Biochemist: The target is the large ribosomal subunit protein uL6 alpha-beta domain-containing protein from Malassezia.

Target sequence: MRGVWTPGLWCHAHVYHGSIGSLHPSLLRCAVRSIHTRRKPITIPESIKLSILDFPPQPRPTRPLSALMRRAKTLVFNGPKGEVVVPLHHFVNMVWADNPETKQRNVTFAVENEDIKLQRGIWGLTRALCANAIKGAQDGHEVTLRLVGVGYRASIEPDPLPRKHPLEVELERGRGHWYAAEQKQTEIDRVKRLIEASGPNQRLHLRLGYSHPVLVPIPYGVQAETPSPTTIKLSSANKELLGQFAQSVRQFRKPEPYKGKGVFINDEQIKLKTPKKK

Starting minibinder: GYYSSFFDSLYQMFELLEKFEKFMEAFEGGGDDDPDDRREKFEDYLDELEEKRKQGKIKISKDMLDALRQVLEDFLEDDDDDDDDDDRRRR

Modelled complex:
């Protein structure tokens, strides 16, 4: 059945037998299991789908990747609020401890050589980044926009204008790090699925006191709703994207100090001024 | 703006990992024998990153900085405790 163990090359391993990496006791010391955070297991919720890509996270930065990053894989955490990626260095191993009765998926990280300080540091940082990624993909971040002013209103409507996903644009520019055409095709297929999962494009329709409506496309990766005509709730797994979008909406009517009108982010407040000439 | 902000978290992660690699290489390559000097170097490194983040010169999120801080504190605990056999196995 498993001649791979004795005669040399591994040629008939099943995927679940490839997970024998969870049985690397020589890499997992049987010493104290909870001394440091890096050893603590992470529970992956049922709502999160984890994928592993055999190339570094894409797109690459404009500067060259470091030697370690060029050898990294990509962990993809896909959840209800979006997708978050984390690099997985070649010397970091994942050890699975699933409980089929509770359906808990637990992962523990380990490294090839615990005596190398860089590997211990990357070990802990990888765990922390993955914990943050799971939280971001599942719970996400939320921003509330408040419209203050007579007649200020917001609604969400379909956006008929076509637009490209940012990852799609970067693939067309050739901004990736692949060793084989199959890797590029894997990324293309993943991006297509992200676009399909996002559903129809939508835009904010804002009445902000101008003679025309303000129409703001809602970017890929941001979810929006209007619980009331003066409130917009935004959410995303991507905190930086969410913050930038919220600011871009606020820029159409910044809070002003005389009547307190404008678009306010969360609990933002301003100090009102009394006109001096009046 | 929308395209650049979409990738900001990814590029922050690349920048964090590159800076961490270089810091650890310099730390290992130095003739640093004083434990108080090692702690000062870590604290100076974290303070520099926090100041650059506040100035907008680097786009490392607070959550990433907090993760880095925890990693470096764990690292200092490893170096401060040489009398335990378990700690020696980790070196």
């Amino acid at each position: 059945m498993r001649g791979v163990w004795t005669p040399g090359l591994w040629c008939h391993a099943h995927v679940y037998h490839g997970s024998i990496g969870s049985l690397h006791p020589s890499l997992l010391r049987c010493a104290v299991r909870s001394i440091h955070t890096r050893r603590k297991p992470i529970t992956i919720p049922e709502s999160i789908k984890l994928s592993i890509l055999d190339f570094p996270p894409q797109p690459r930065p404009t500067r060259p990747l470091s030697a370690l990053m060029r050898r990294a894989k990509t962990l993809v955490f896909n959840g209800p609020k979006g997708e978050v990626v984390v690099p997985l260095h070649h010397f970091v191993n994942m050890v699975w401890a699933d409980n089929p009765e509770t359906k808990q998926r637990n992962v523990t990280f380990a490294v090839e050589n615990e005596d190398i300080k860089l590997q211990r540091g990357i070990w802990g940082l990888t765990r922390a980044l993955c914990a943050n990624a799971i939280k971001g993909a599942q719970d996400g971040h939320e921003v509330t926009l408040r419209l203050v002013g007579v007649g200020y209103r917001a609604s969400i409507e379909p956006d008929p204008l076509p637009r490209k996903h940012p990852l799609e644009v970067e693939l067309e520019r050739g901004r990736g790090h692949w060793y084989a055409a199959e890797q590029k095709q894997t990324e293309i297929d993943r991006v297509k699925r992200l676009i399909e999962a996002s559903g129809p494009n939508q835009r904010l329709h804002l009445r902000l006191g101008y003679s025309h409506p303000v129409l703001v496309p809602i970017p890929y990766g941001v979810q929006a709703e209007t619980p009331s005509p003066t409130t917009i709730k935004l959410s995303s797994a991507n905190k930086e994207l969410l913050g930038q979008f919220a600011q871009s909406v606020r820029q159409f009517r910044k809070p002003e100090p005389y009547k307190g009108k404008g678009v306010f982010i969360n609990d933002e407040q301003i100090k009102l001024k009394t006109p001096k000439k009046k | 703006g929308y395209y650049s902000s979409f990738f900001d978290s990814l590029y922050q992660m690349f920048e964090l990992l590159e800076k961490f690699e270089k810091f650890m290489e310099a730390f290992e390559g130095g003739g640093d024998d004083d434990p108080d000097d090692r702690r000062e170097k870590f604290e100076d490194y974290l303070d520099e990153l926090e100041e650059k983040r506040k100035q907008g010169k680097i786009k490392i999120s607070k959550d990433m900085l907090d993760a880095l801080r925890q990693v470096l504190e764990d690292f200092l605990e490893d170096d401060d405790d040489d009398d335990d056999d378990d700690d020696r196995r980790r070196r």

Structural biologist: Every structure and effect here is predicted; none comes from measurement.

Biochemist: The first step is E18D/F75Y. Is it deleterious to binding?

Structural biologist: Yes, severely, by prediction. The shorter Asp18 loses the salt bridge to target Arg63, while Tyr75 keeps target Lys117 but leaves Arg120. The binder shifts, and either replacement could be responsible.

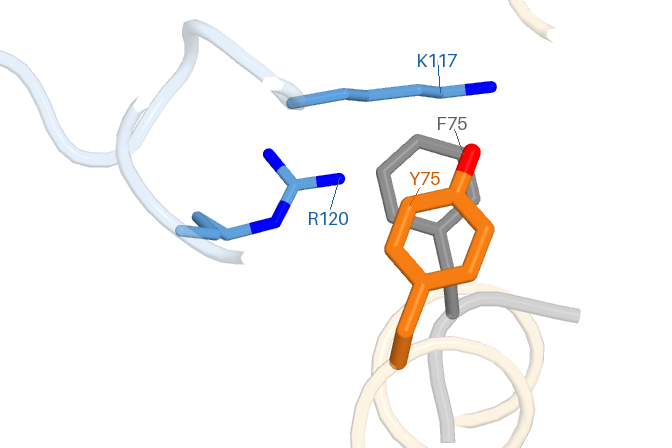
F75Y beside target Lys117 and Arg120, with the old side chain gray, the new one orange and target residues blue. These views use one predicted model apiece and draw its polar contacts as dashes; only those that persist from model to model count as bonds in the text.

Biochemist: The starting design remains the template. Characterise the outcome of S61H/V71Y.

Structural biologist: Greatly impaired predicted binding, with no reliable placement. Loop residue Ser61 has no steady contact, whereas Val71, in helix 4, rests against target Gly124 and Leu125. Tyrosine may be too bulky there.

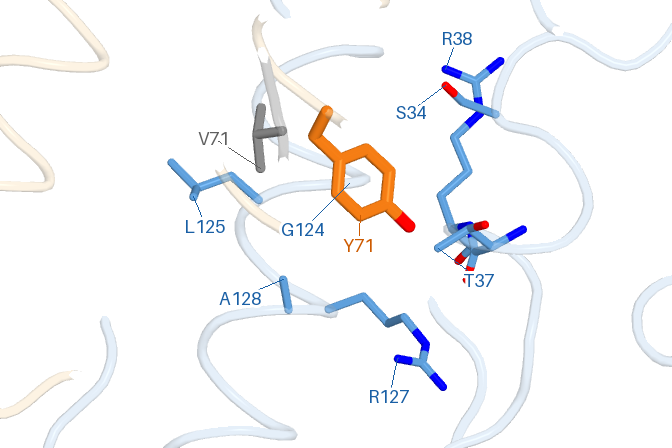
V71Y near target Gly124, Leu125 and Ala128.

Biochemist: Is F7A/E15M worse than the template?

Structural biologist: Yes, much worse in the model. Phe7, in helix 1, covers target Pro59, Pro166, Leu167 and Glu170; alanine only grazes the surface. Position 15 hardly reaches target Arg63 either way, so lost aromatic packing is the likelier cause.

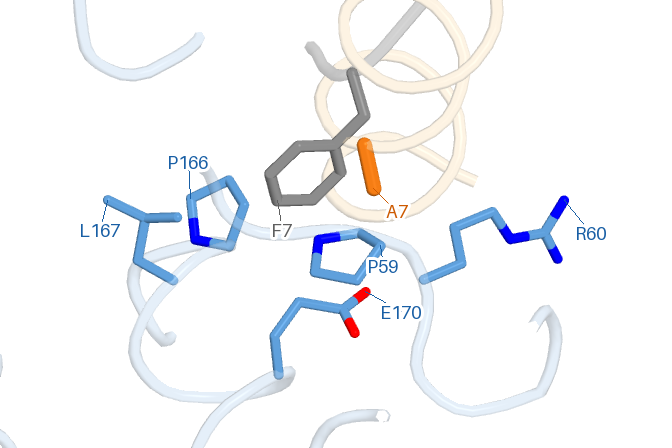
F7A with target Pro59, Pro166, Leu167 and Glu170.

Biochemist: Is F14N/R90F deleterious?

Structural biologist: Yes, it is predicted to be. Phe14, in helix 2, fills a nonpolar patch of target Pro57, Pro61, Leu65 and Met69. In a shifted pose, Asn14 instead hydrogen-bonds to target Arg71, probably a poor exchange. Binder position 90 has no lasting contact before or after.

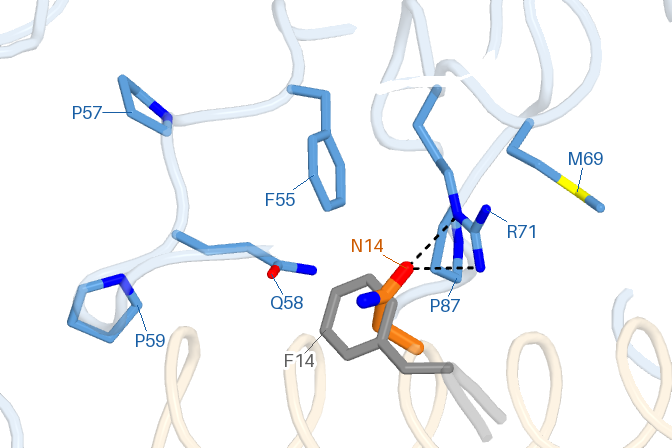
F14N with target Pro57, Met69 and Arg71.

Biochemist: How does F7W/L17F fare?

Structural biologist: Modelled binding is impaired. Trp7 keeps most of phenylalanine's partners but loses target Pro59. In helix 2, Phe17 gives up leucine's contact with target Met69 while adding His89, Ile122, Thr126 and Leu129. Binder Phe6 also loses its backbone hydrogen bond to target Asn238, so the extra bulk may disturb the fit.

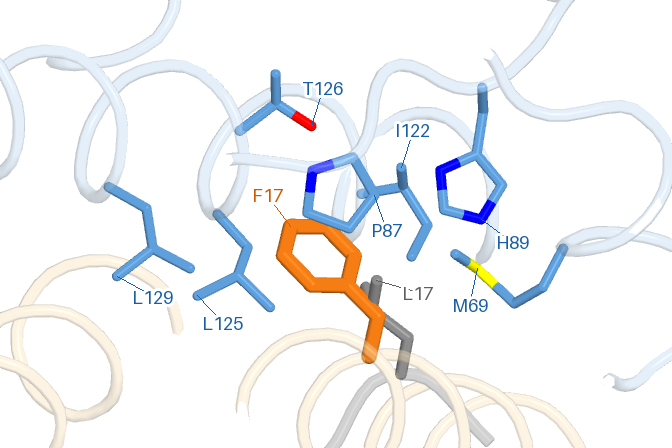
L17F among target Met69, Pro87, Ile122 and Leu125.

Biochemist: Is F6H/R90D a worse binder than the template?

Structural biologist: Yes, far worse, as computed. Phe6 nestles against target His165, Pro166, Leu167 and Leu241. The more polar histidine merely brushes Pro166 and Leu241, and the binder moves. Since binder position 90 stays unengaged, I suspect the lost hydrophobic ring.

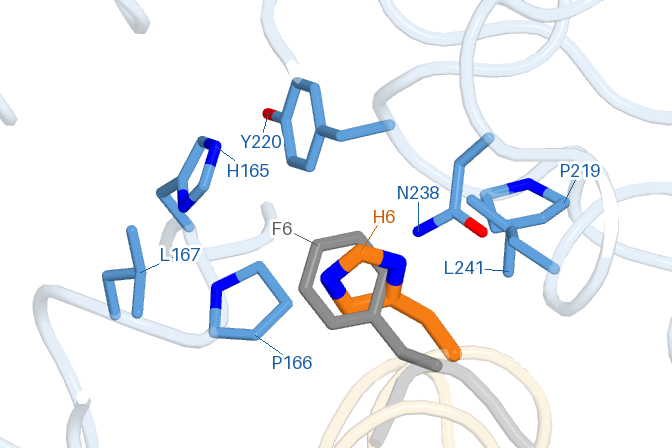
F6H near target His165, Pro166, Leu167 and Leu241.

Biochemist: Does Y2D/S5Q, in helix 1, harm binding?

Structural biologist: Yes, according to the prediction. Tyr2 lies against target Pro166, Pro219 and Leu241, while the charged Asp2 finds no stable partner. Gln5 trades serine's contact with target Gln244 for a hydrogen bond to Ser248 in a shifted pose, which apparently cannot compensate.

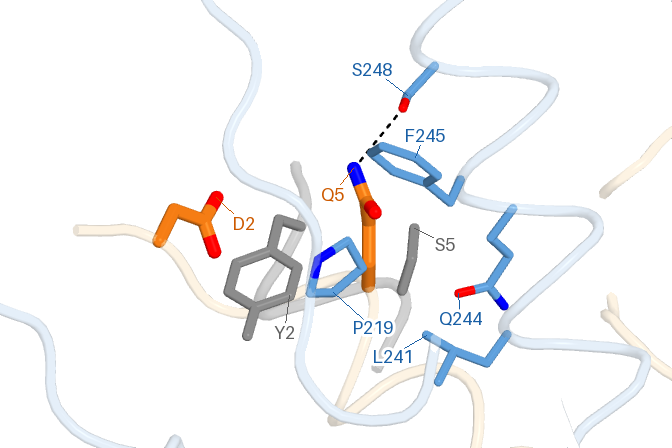
Y2D/S5Q near target Pro219, Leu241, Gln244 and Ser248, with the old binder laid onto the new pose.

Biochemist: Characterise the outcome of S5N/E28S.

Structural biologist: Expected binding falls sharply. Asn5 scarcely reaches target Gln244. Glu28, in helix 2, leans on target Lys117 and hydrogen-bonds to its backbone; the short serine bonds to the Leu118 backbone instead. The pose shifts, and binder Tyr2 and Phe6 both leave target Leu241.

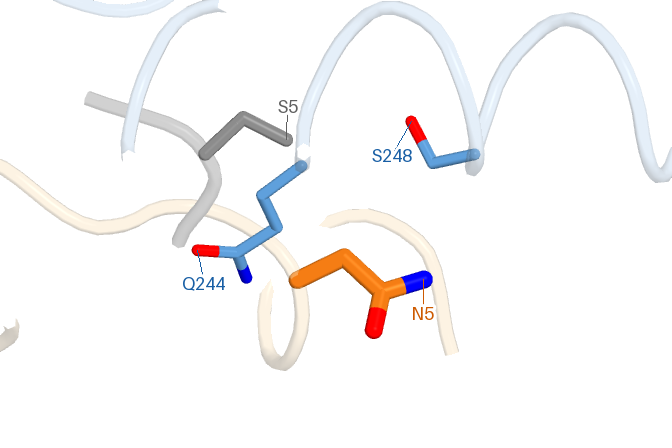
S5N beside target Gln244 and Ser248, with the old binder laid onto the new pose.

Biochemist: Is F7Y/D63Y worse than the template?

Structural biologist: Yes, much worse by prediction. The binder repositions, and Tyr7 leaves phenylalanine's patch, just skimming target Gln58. In helix 4, Tyr63 meets target Lys239, where aspartate only brushes Asn132. Alanine, tryptophan and tyrosine at position 7 all accompany losses, suggesting phenylalanine fits best, though none is tried alone.

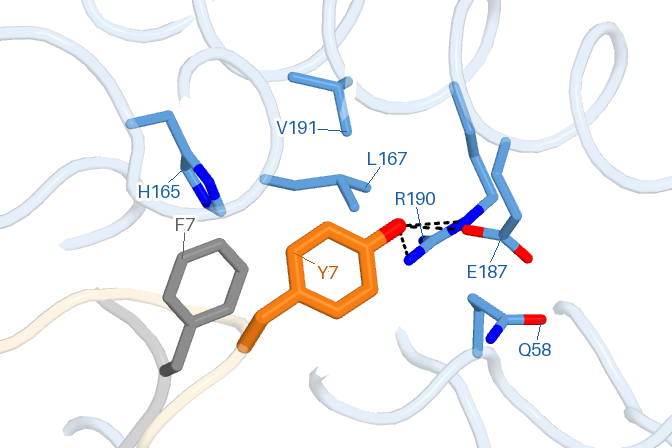
F7Y with target Gln58, His165 and Leu167, the old binder laid onto the new pose.

Biochemist: Is S9Q/F14M deleterious?

Structural biologist: No, it is predicted to be advantageous and becomes the template. Loop residue Ser9 hardly reaches the target, but the longer glutamine touches target Asn238 and hydrogen-bonds to the Ala237 backbone. Met14 retains target Pro57 and Met69; unlike asparagine, it keeps this position nonpolar. Binder Glu15 gains a salt bridge to target Arg60, and Glu21 a hydrogen bond to target His89. Neither replacement can take sole credit.

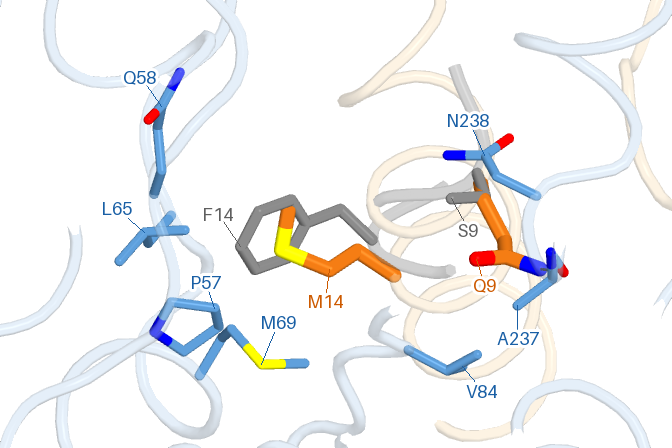
S9Q/F14M with target Pro57, Met69, Ala237 and Asn238.

Biochemist: With those carried forward, what is the outcome of L17M/D81E?

Structural biologist: Impaired binding in the model. Met17 keeps leucine's target partners, Met69, Pro87, His89, Leu125 and Leu129. Glu81 loses only a glancing contact with target Arg33. Binder Met13 leaves target Val86 and Glu15 loses a salt bridge to target Arg63, but the contacts offer no clear explanation.

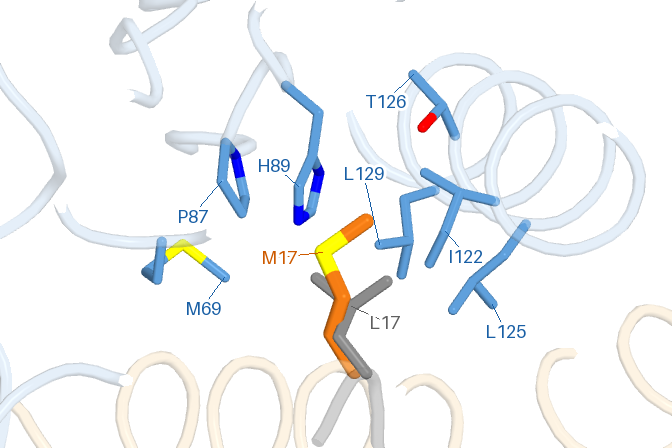
L17M among target Met69, Pro87, His89, Leu125 and Leu129.

Biochemist: Is Y2F/F20Y worse than the template?

Structural biologist: Yes, far worse, and no dependable complex is predicted. In the template, Tyr2 contacts target Pro219, Phe245 and Ser248, while Phe20, in helix 2, lies against target Gly121, Ile122 and Leu125. One ring loses a hydroxyl and the other gains one; either might matter.

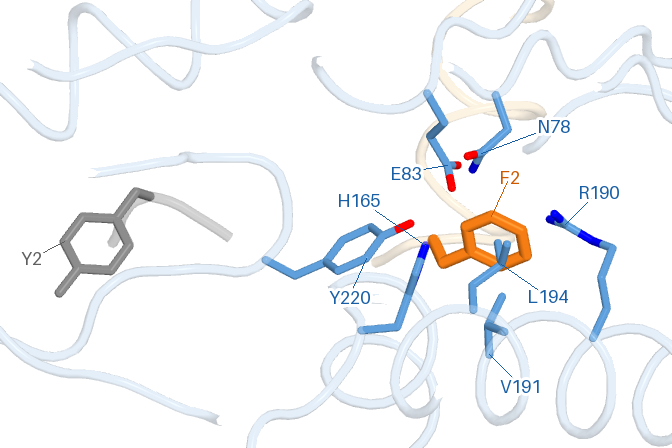
Y2F with target His165, Arg190 and Tyr220.

Biochemist: Is F20Y/D81E deleterious?

Structural biologist: Yes, severely so in the prediction, again without a trustworthy pose. D81E still allows a pose when paired with L17M, so suspicion falls on Tyr20. Its hydroxyl may find neither room nor a hydrogen-bond partner on that nonpolar target surface.

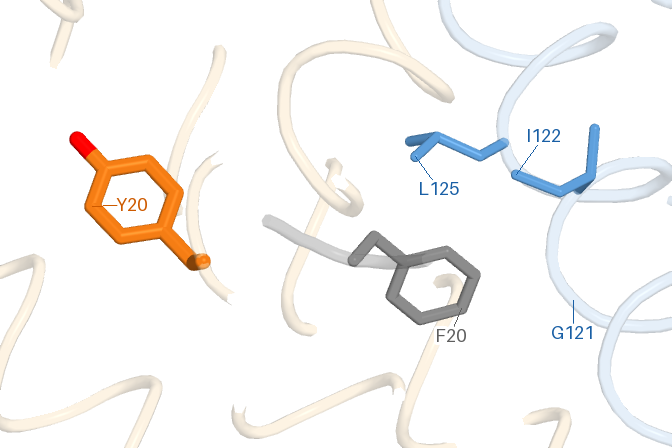
F20Y beside target Gly121, Ile122 and Leu125.

Biochemist: Characterise the outcome of I58V/K59P, in the loop before helix 4.

Structural biologist: Improved predicted binding, making this the new template. Neither original residue holds a steady contact. Now Pro59 rests on target Gln244 and Val58 grazes it. As the pose shifts, binder Gln12 hydrogen-bonds to that same glutamine and Gln9 reaches target Leu241, although Tyr2 and Tyr3 lose contacts. Proline may stiffen the loop favorably, but its effect is not isolated.

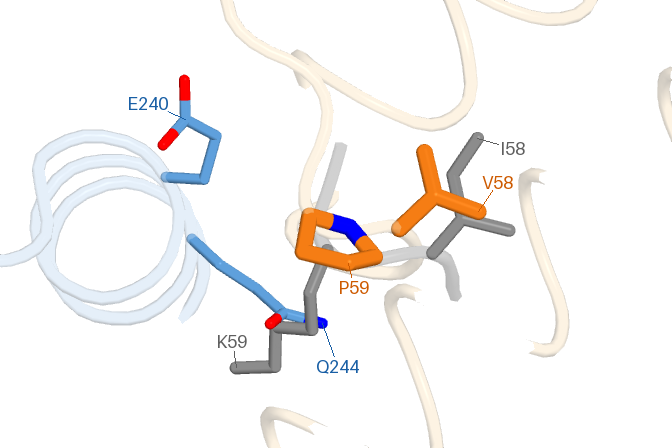
I58V/K59P near target Glu240 and Gln244, with the old binder laid onto the new pose.

Biochemist: Is E28Y/V71I worse than this template?

Structural biologist: Yes, much worse, and the modelled placement is unreliable. Tyrosine removes the Glu28 carboxylate, which hydrogen-bonds to the backbone of target Lys117 and Leu118. Val71 now sits against target Arg120 and Gly121, where even isoleucine may be too large. The two effects cannot be separated.

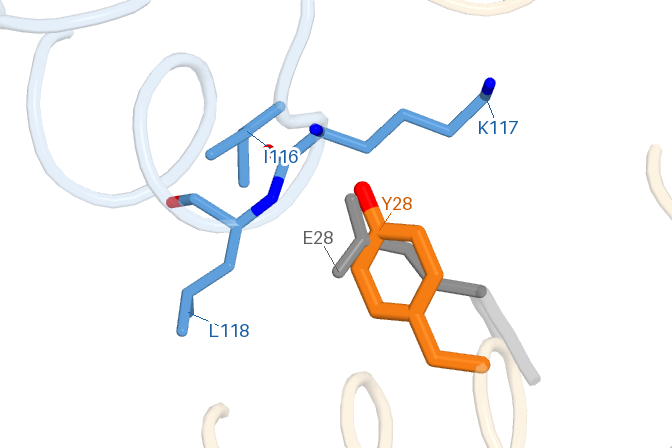
E28Y near target Ile116, Lys117 and Leu118.

Biochemist: Is Q12R/D63S deleterious?

Structural biologist: Yes, it is computed to be strongly so. Arg12, in helix 2, exchanges the hydrogen bond to target Gln244 for a salt bridge with Glu240. Ser63 loses both aspartate's hydrogen bond to target Asn132 and its salt bridge to Lys239. The binder shifts, and the new charge pair apparently cannot offset these losses.

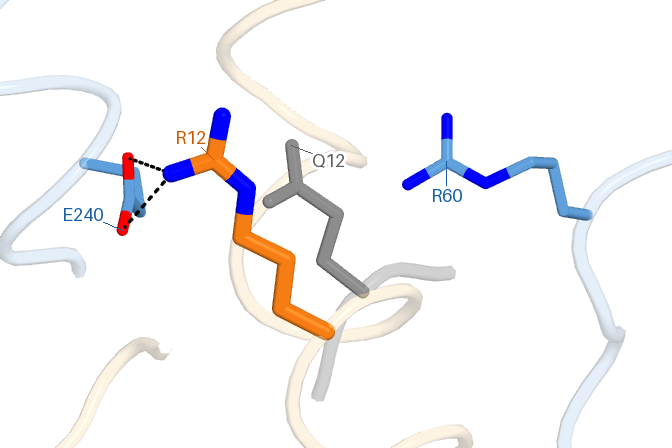
Q12R with target Arg60 and Glu240, the old binder laid onto the new pose.

Biochemist: Which design is best overall?

Structural biologist: The one carrying S9Q/F14M/I58V/K59P, predicted to bind far better than the start, with a confidently modelled interface.

Its sequence: GYYSSFFDQLYQMMELLEKFEKFMEAFEGGGDDDPDDRREKFEDYLDELEEKRKQGKVPISKDMLDALRQVLEDFLEDDDDDDDDDDRRRR

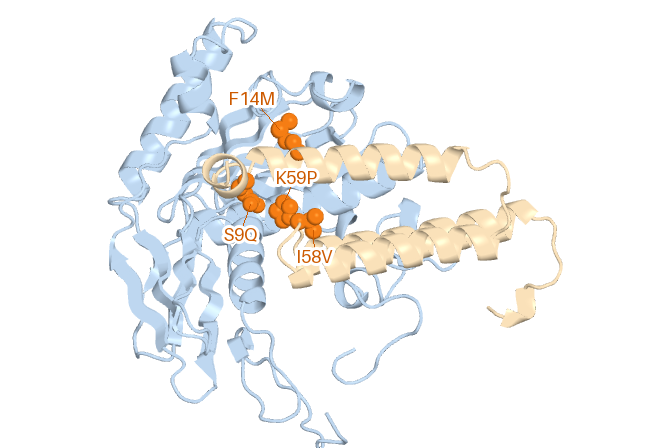
The whole final complex, with the target pale blue, the binder pale orange and side chains differing from the start as orange spheres.

Biochemist: What does this target want from a binder?

Structural biologist: The predictions favor a nonpolar face on helix 2: Leu10, Met13, Met14, Leu17 and Phe20 cover target Pro57, Met69, Val85, Pro87, Ile122, Leu125 and Leu129. They also favor phenylalanine at binder positions 6 and 7, now against target Pro219 and Phe245, and Arg163 and Tyr220, respectively.

Around these, they favor acids able to reach their partners: Glu18 to target Arg63, Glu28 to the target's Lys117 and Leu118 backbone, Asp63 to target Lys239, and Asp74 and Asp78 to target Arg120. Binder Gln12 and Pro59 suit target Gln244, and Gln9 lies against target Leu241.

They disfavor, most clearly, tyrosine at binder position 20, along with polar residues at 6 or 14, departures from Phe7 or Leu17, enlarging Val71, and shortening the acids at 18, 28 or 63. Because the replacements come in pairs, each preference remains an inference.